Interviewer: How does a binder grip a surface crowded with acidic side chains, with only a few hydrophobic ones among them? That is the problem at this site on an antitoxin from Bifidobacterium, and we approach it with a 65-residue helical minibinder.

The target is: MSGTIHADRRYRDETNLLRLVEHLEHAFADASQVDSADALESDRRLFNSVAMEMLQAQESARRLSDEFLSSAPALPWKELRGLRNIIVHQYDEIESHALYESATANVKSLLEQLRPYVATIEDE

The starting binder is: NLSPEEKLAEYVQSPEFKQKIRSAYEEVDRLEKSGELSPEEARMYRSRLNLIYFGAAAFVAEVNQ

Co-folded model of the target and the binder:
């Protein structure tokens, strides 16, 4: 017997991983339309889009199995959880530099780290 | 009255903490623009600030649970 015996969990992890990547890519694309945190703060529509895409990324990540999360400990799960709390409970107080850094440099790094996991899905 | 954990949670929700975090980001931006920090050093400091800021928010959520 090779491979996992939990095909339903693997399929669910693959679905949520692809959703995570999609939302991260959308957040990065939107945040990259400006070149600074101050510019993001000044564009309400863009700011709201980035915040919502990052929220949806966290929701997708939350649905990943403990097994997957343990296999990727370098990923910023605590940061995503903190961002979700601010978006849900303290939206008017989101610090724009923190959001901008999250959606640009951190997302770029996270997408690079996720690429091997996504590649295994695409081989099927 | 308040435990050490509850005192810390109150502080990190305060306007003082939030202003200190914002000021730290602004300082990193200034030092990078002046050339006193390389882009790589500035990224490292912003990463640390992100961990502090969002980690504090996650901590507050756990204390309030």
């Amino acid at each position: 017997m090779s491979g996992t015996i939990h095909a339903d969990r693997r399929y669910r992890d693959e679905t949520n991983l692809l959703r995570l990547v999609e939302h991260l890519e959308h957040a990065f694309a939107d945040a990259s339309q400006v070149d600074s945190a101050d510019a993001l703060e000044s564009d309400r529509r863009l700011f709201n889009s980035v915040a919502m895409e990052m929220l949806q990324a966290q929701e997708s990540a939350r649905r990943l199995s403990d097994e997957f999360l343990s296999s990727a400990p370098a990923l910023p799960w605590k940061e995503l959880r903190g961002l979700r709390n601010i978006i849900v409970h303290q939206y008017d107080e989101i610090e724009s530099h923190a959001l901008y850094e999250s959606a640009t440099a951190n997302v770029k790094s996270l997408l690079e780290q996720l690429r091997p996991y996504v590649a295994t899905i695409e081989d099927e | 009255n308040l435990s050490p954990e509850e005192k810390l949670a109150e502080y990190v929700q305060s306007p003082e903490f939030k202003q200190k975090i914002r000021s730290a980001y602004e300082e990193v931006d200034r030092l990078e623009k002046s050339g006193e920090l390389s882009p790589e050093e500035a990224r490292m400091y912003r990463s640390r600030l992100n961990l502090i800021y969002f980690g504090a928010a996650a901590f507050v959520a756990e204390v309030n649970q």

Designer: Everything I describe, structures and outcomes alike, comes from prediction rather than measurement, and real binding may differ. The binder uses its second helix to face the target's Asp38, Glu41 and the stretch from Glu93 to Ala98. Its third helix lies across the target's Ile86, Ala98, Glu101 and Ser102.

Interviewer: Take the binder's third helix. What happens with arginine in place of Asn50, serine in place of Ala57 and arginine in place of Glu62?

Designer: That variant ranks far worse, with no reliable placement on the target. Asn50 originally hydrogen-bonds to the target's Glu79, Ser102 and Ala98 backbone, Ala57 rests on Gly82 and Ile86, and Glu62 only grazes Arg81. Arginine may be too long for position 50, but the mutations cannot be separated.

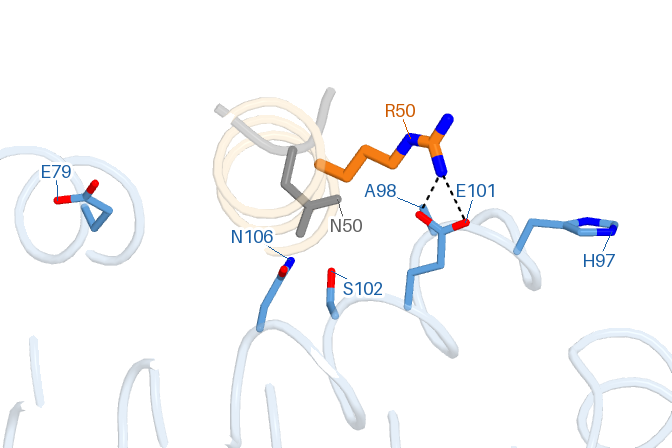
Arginine in place of Asn50 near the target's Glu79, Glu101 and Ser102, with the old side chain gray, the new one orange and target residues blue. Here and below, any dashes link polar atoms that lie close in one sampled model; the text goes by what most predictions agree on, which may be fewer bonds.

Interviewer: And glutamate in place of Tyr25, on the second helix?

Designer: It is computed to be strongly unfavorable. The tyrosine lies against the target's His97 and Ala98, whereas the variant finds no dependable binding mode. Glutamate removes the ring and brings negative charge to an acidic surface, and either could be responsible.

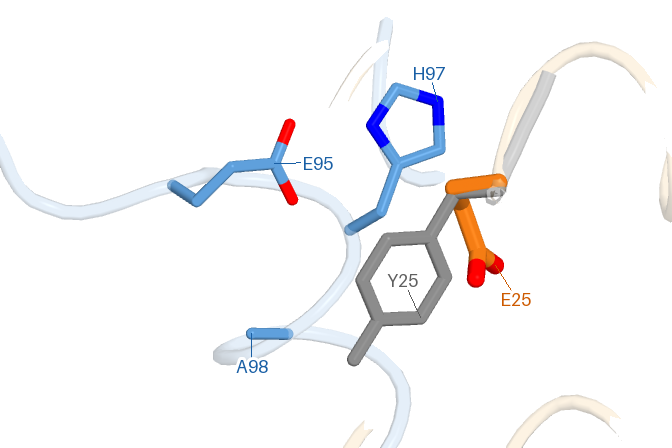
Glutamate in place of Tyr25, overlaid near the target's Glu95, His97 and Ala98.

Interviewer: Suppose the third helix has glutamate in place of both Asn50 and Tyr53, and leucine in place of Phe54?

Designer: That is predicted to destabilize the complex severely, leaving its arrangement uncertain. Tyr53 normally touches the target's Ile86, Glu95 and Ala98 and hydrogen-bonds to the backbone of Glu93 and Glu95. Phe54 covers a patch including Leu83, Ile86 and Ala98. Losing both rings while adding acids plausibly costs packing and creates repulsion.

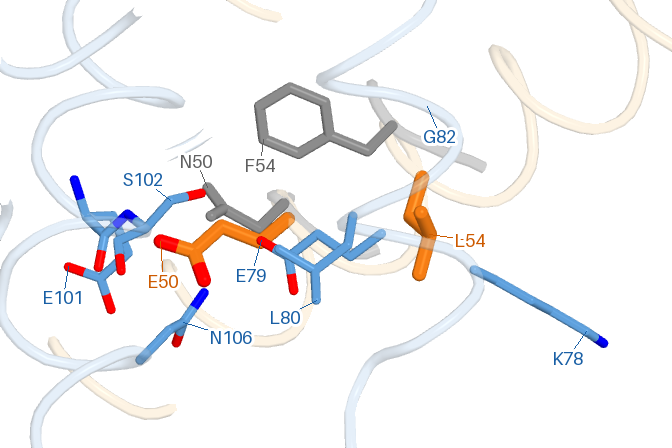
Leucine in place of Phe54 and glutamate in place of Asn50, overlaid near the target's Glu79, Glu101 and Ser102.

Interviewer: What about asparagine in place of Gln13, phenylalanine in place of Tyr53 and isoleucine in place of Phe54?

Designer: These are expected to hurt badly, and no convincing complex emerges. Gln13, on the first helix, only brushes the target's Gln90. I suspect the other two more, since position 53 loses its hydrogen-bonding hydroxyl and position 54 its flat ring.

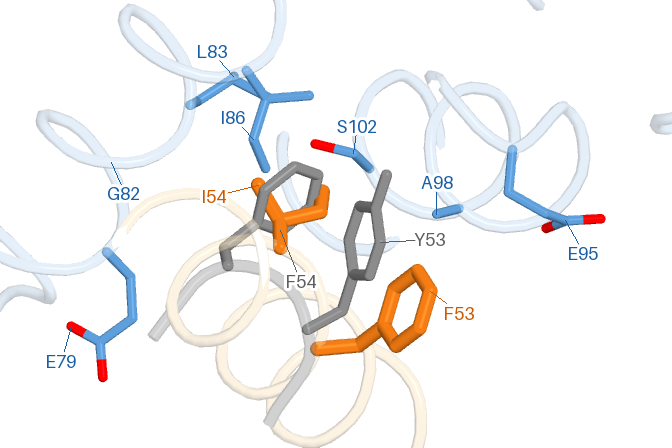
Isoleucine in place of Phe54 and phenylalanine in place of Tyr53, near the target's Ile86, Glu95 and Ala98.

Interviewer: How about serine in place of Lys18, methionine in place of Arg22 and leucine in place of Tyr53?

Designer: The variant ranks far worse and cannot be positioned with confidence. On the second helix, Lys18 forms a salt bridge with the target's Glu93, and Arg22 with Asp38, Glu41 and Glu95. Neutral replacements cannot make those pairings, and leucine cannot supply the hydrogen bonds of Tyr53.

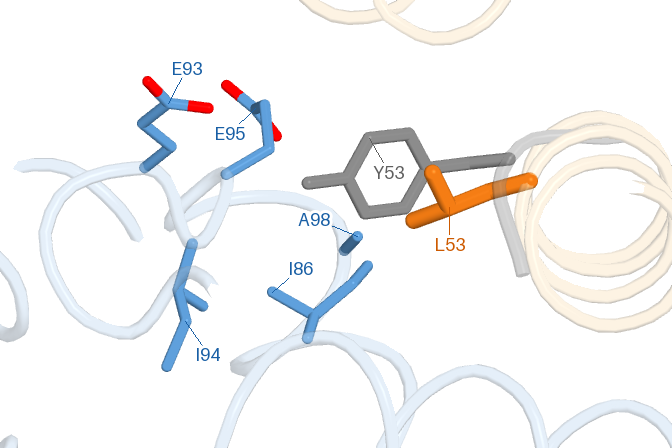
Leucine in place of Tyr53, overlaid near the target's Ile86, Glu93 and Glu95.

Interviewer: And tyrosine in place of Arg46, alanine in place of Tyr53 and leucine in place of Phe54?

Designer: The combination is computed to be highly unfavorable, with no trustworthy pose. Arg46, on the third helix, sits against the target's Glu101. A ring there evidently does not compensate for shrinking both aromatics farther along, and may carry its own cost.

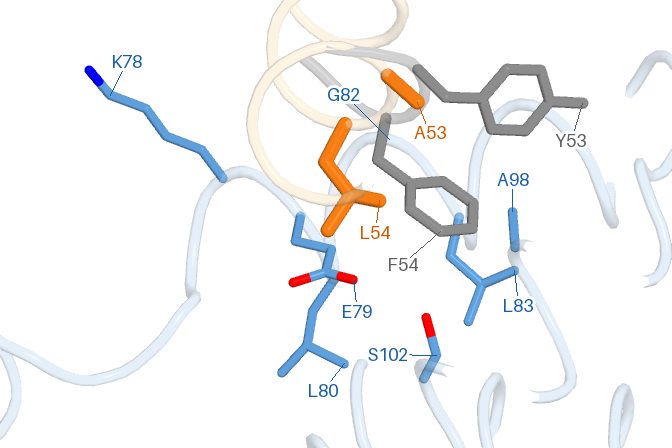
Leucine in place of Phe54 and alanine in place of Tyr53, overlaid near the target's Gly82, Leu83 and Ala98.

Interviewer: What if the second helix has histidine in place of both Lys18 and Tyr25, and alanine in place of Arg22?

Designer: That is expected to hurt greatly, and the binder's position becomes uncertain. Histidine is mostly uncharged at neutral pH and alanine cannot form salt bridges, so the helix probably loses its hold on the target's acids. The ring facing His97 also becomes smaller and more polar.

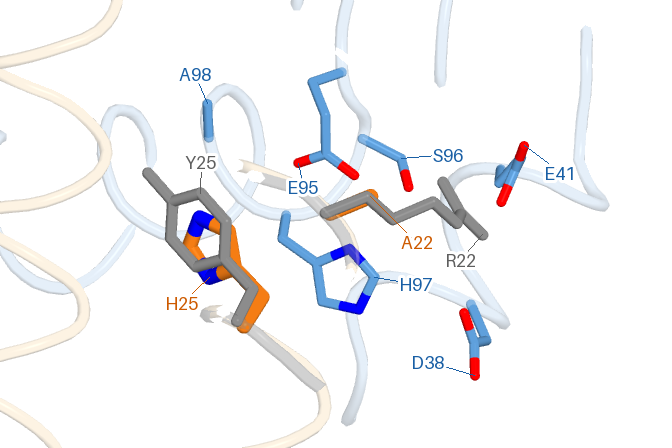
Alanine in place of Arg22 and histidine in place of Tyr25, overlaid near the target's Asp38, Glu41 and His97.

Interviewer: What does phenylalanine in place of Tyr25 do?

Designer: It ranks better and becomes the current lead. The ring still lies on the target's His97 and Ala98, so the hydroxyl seems dispensable. Elsewhere, the binder's Lys18 gains a hydrogen bond to the Glu93 backbone, while Arg43 loses its packing on Glu101 and Asn50 its bond to Glu79. These shifts do not clearly explain the gain.

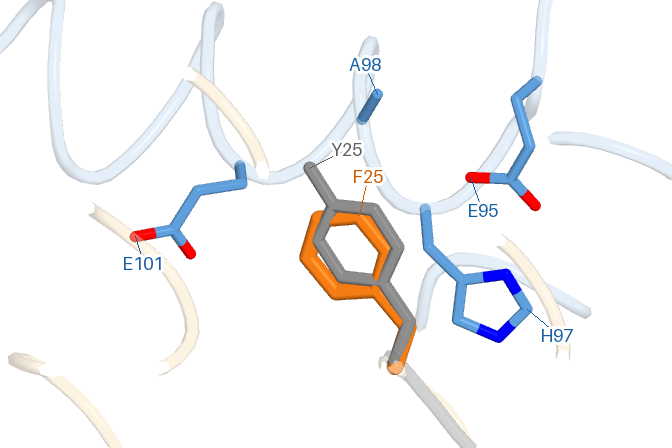
Phenylalanine in place of Tyr25, near the target's His97 and Ala98.

Interviewer: From that lead, what about tyrosine in place of Phe25, histidine in place of Arg43 and serine in place of Ala58?

Designer: This is computed to be unfavorable, so Phe25 stays. Tyrosine adds contact with the target's Glu95, while positions 43 and 58 on the third helix remain marginal. However, the binder's Lys18 loses its packing on Glu95, and Ala57 its contacts with Gly82 and Asn85, which may account for the decline.

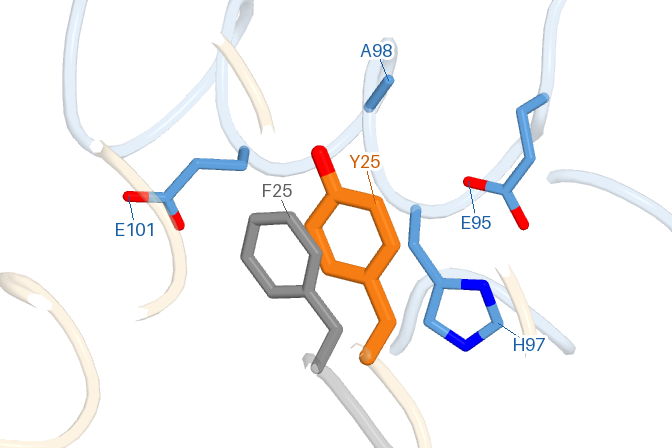
Tyrosine in place of Phe25, near the target's Glu95, His97 and Ala98.

Interviewer: And lysine in place of Leu51, phenylalanine in place of Tyr53 and glycine in place of Ala57, all on the third helix?

Designer: They are predicted to destabilize the complex greatly, leaving no credible pose. In the current lead, Leu51 contacts the target's Glu79, and Ala57 touches Gly82, Asn85 and Ile86. Glycine tends to loosen helices, and position 53 again lacks its hydroxyl, so several causes are possible.

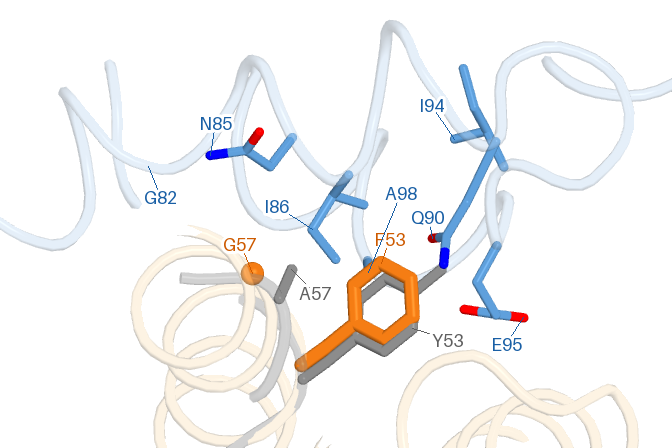
Phenylalanine in place of Tyr53 and glycine in place of Ala57, near the target's Asn85, Ile86 and Glu95.

Interviewer: How does the binder fare with tyrosine in place of Phe25, lysine in place of Leu31 and tryptophan in place of Phe54?

Designer: It ranks better, and all three mutations carry forward. Tryptophan keeps most of the old packing, including the target's Leu83, Ile86 and Ala98, and adds a hydrogen bond to Ser102, presumably through its ring NH. Tyr25 keeps the same partners, position 31 on the second helix has no lasting contact, and Lys18 loses its backbone bond. Trp54 is the likeliest contributor, though it is not isolated.

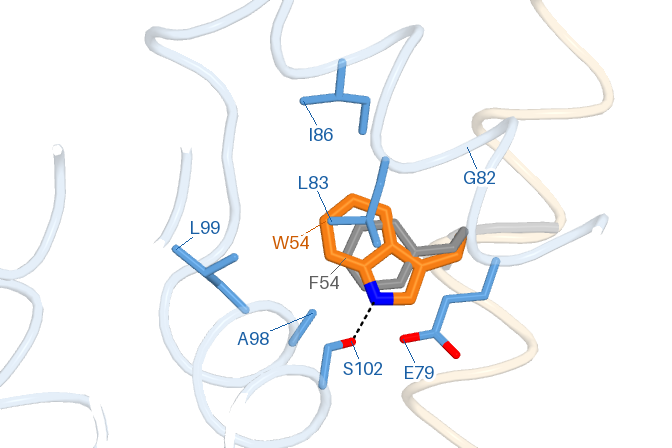
Tryptophan in place of Phe54, near the target's Leu83, Ile86, Ala98 and Ser102.

Interviewer: What about leucine in place of Tyr25?

Designer: It is expected to hurt severely, and no reliable complex is found. Leucine is hydrophobic, so that property alone seems insufficient. The target's His97 and Ala98 appear to prefer the broad, flat face of tyrosine or phenylalanine.

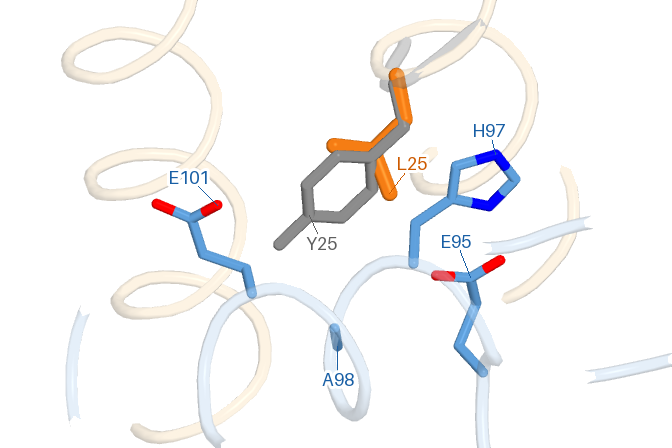
Leucine in place of Tyr25, overlaid near the target's His97 and Ala98.

Interviewer: And phenylalanine in place of Tyr53, by itself?

Designer: That ranks far worse. The ring stays against the target's Glu95 and Ala98 and trades Ile86 for Ile94, but the hydrogen bonds to the Glu93 and Glu95 backbone vanish. The binder's Trp54 also leaves Glu79. Here, unlike at position 25, the hydroxyl seems to be an anchor.

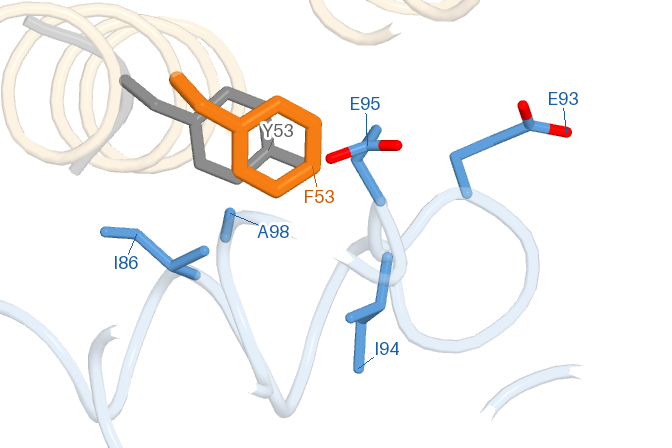
Phenylalanine in place of Tyr53, near the target's Glu93, Ile94 and Glu95.

Interviewer: Consider alanine in place of Arg43, aspartate in place of Leu51 and glutamine in place of Ala57.

Designer: Together they are computed to be favorable, giving a new current lead. Position 43 remains peripheral and position 51 has no persistent contact. Gln57 gives up the target's Gly82, Asn85 and Ile86 and just reaches Ile87. The binder's Gln13, Tyr53 and Trp54 lose packing on Gln90, Ile86 and Glu79 respectively, while Trp54 now meets Val88 and Ile94. The contacts offer no clear reason for the improvement.

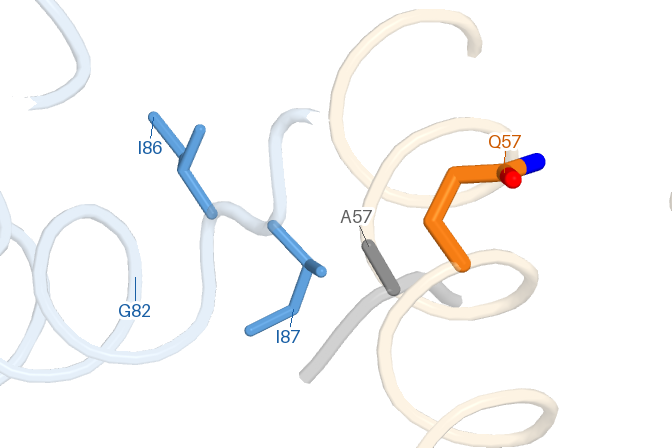
Glutamine in place of Ala57, near the target's Gly82, Ile86 and Ile87.

Interviewer: What follows from lysine in place of Arg22, phenylalanine in place of Trp54 and alanine in place of Gly55?

Designer: They are predicted to destabilize the complex substantially. Lysine keeps the salt bridge to the target's Glu41 but loses those to Asp38 and Glu95, along with the His97 contact. Phenylalanine loses Val88, Ile94 and the Ser102 hydrogen bond. Position 55 makes no stable contact either way, so the shorter reach at 22 and 54 probably matters more.

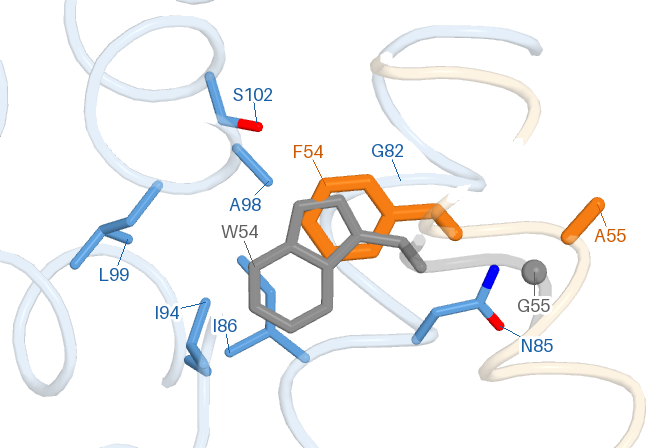
Phenylalanine in place of Trp54 and alanine in place of Gly55, near the target's Ile86, Ile94 and Ser102.

Interviewer: And asparagine in place of Arg46, with tyrosine in place of both Trp54 and Ala58?

Designer: The variant ranks far worse, with no dependable pose. Asparagine may fall short of the target's Glu101, and tyrosine may not reproduce tryptophan's fit. Ala58 only skims Asn85 and Ile87, but a bulky ring could crowd them.

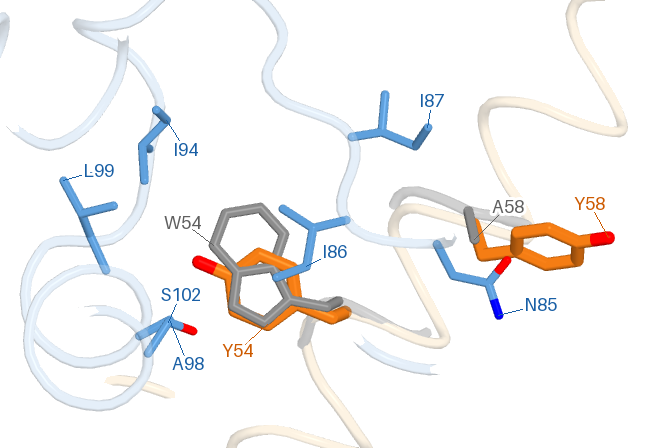
Tyrosine in place of both Trp54 and Ala58, overlaid near the target's Asn85, Ile87 and Ser102.

Interviewer: What about arginine in place of Tyr53?

Designer: It is computed to be very unfavorable, and the arrangement becomes uncertain. Tyr53 rests on the target's Glu95 and Ala98 while bonding to the Glu95 backbone. Arginine offers complementary charge and hydrogen-bond donors, but apparently not the geometry of a rigid ring tipped with a hydroxyl.

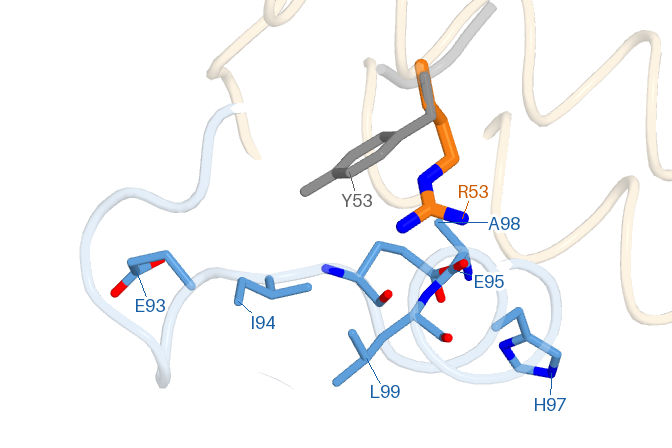
Arginine in place of Tyr53, overlaid near the target's Glu93, Glu95 and Ala98.

Interviewer: And histidine in place of Asp29, alanine in place of Arg46 and serine in place of Asn50?

Designer: These are expected to hurt a great deal. Position 29, on the second helix, only brushes the target's His97 before and after. Ala46 and Ser50 both lose close packing on Glu101, and the hydrogen bond to Ser102 disappears, suggesting that these side chains are too short.

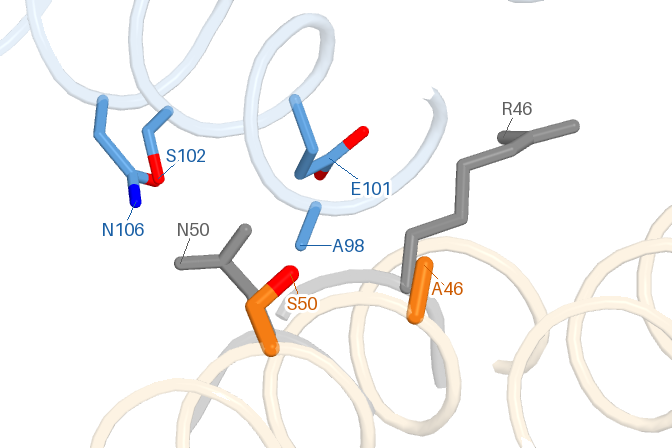
Serine in place of Asn50 and alanine in place of Arg46, near the target's Glu101 and Ser102.

Interviewer: Which design comes out best overall?

Designer: The one carrying Lys31, Ala43, Asp51, Trp54 and Gln57. It ranks far better than the start, and its interface is predicted with confidence.

Its sequence is: NLSPEEKLAEYVQSPEFKQKIRSAYEEVDRKEKSGELSPEEAAMYRSRLNDIYWGAQAFVAEVNQ

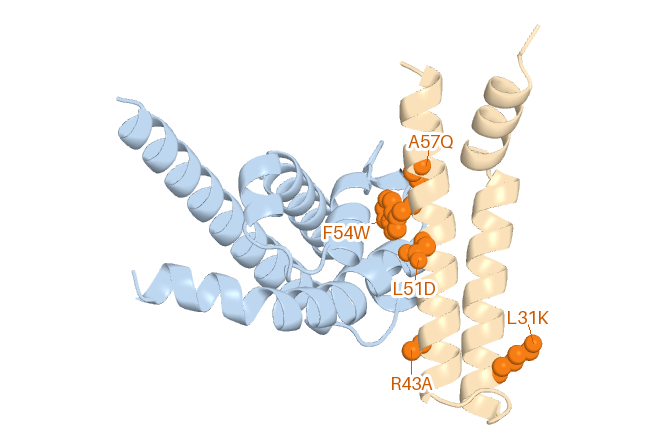
The final complex, with the target pale blue, the binder pale orange and side chains that differ from the start as orange spheres.

Interviewer: So what does this target want from a binder?

Designer: The predictions favor three aromatics around the target's Ala98. Binder position 25 takes tyrosine or phenylalanine against His97. Position 53 needs tyrosine, whose hydroxyl reaches the Glu95 backbone. Position 54 suits tryptophan, which covers Ile86, Val88 and Ile94 and bonds to Ser102.

Around these, they favor the binder's Arg22 for the acidic cluster of Asp38, Glu41 and Glu95, Arg46 against Glu101, and Asn50 bonding to Ser102. Those preferences, like that for Trp54, rest on combined mutations and are less certain. Positions 31, 43, 51 and 57 can accept quite different chemistry. The predictions argue against glutamate or leucine at 25, removing the hydroxyl at 53, and shortening the side chains that reach the target's acids.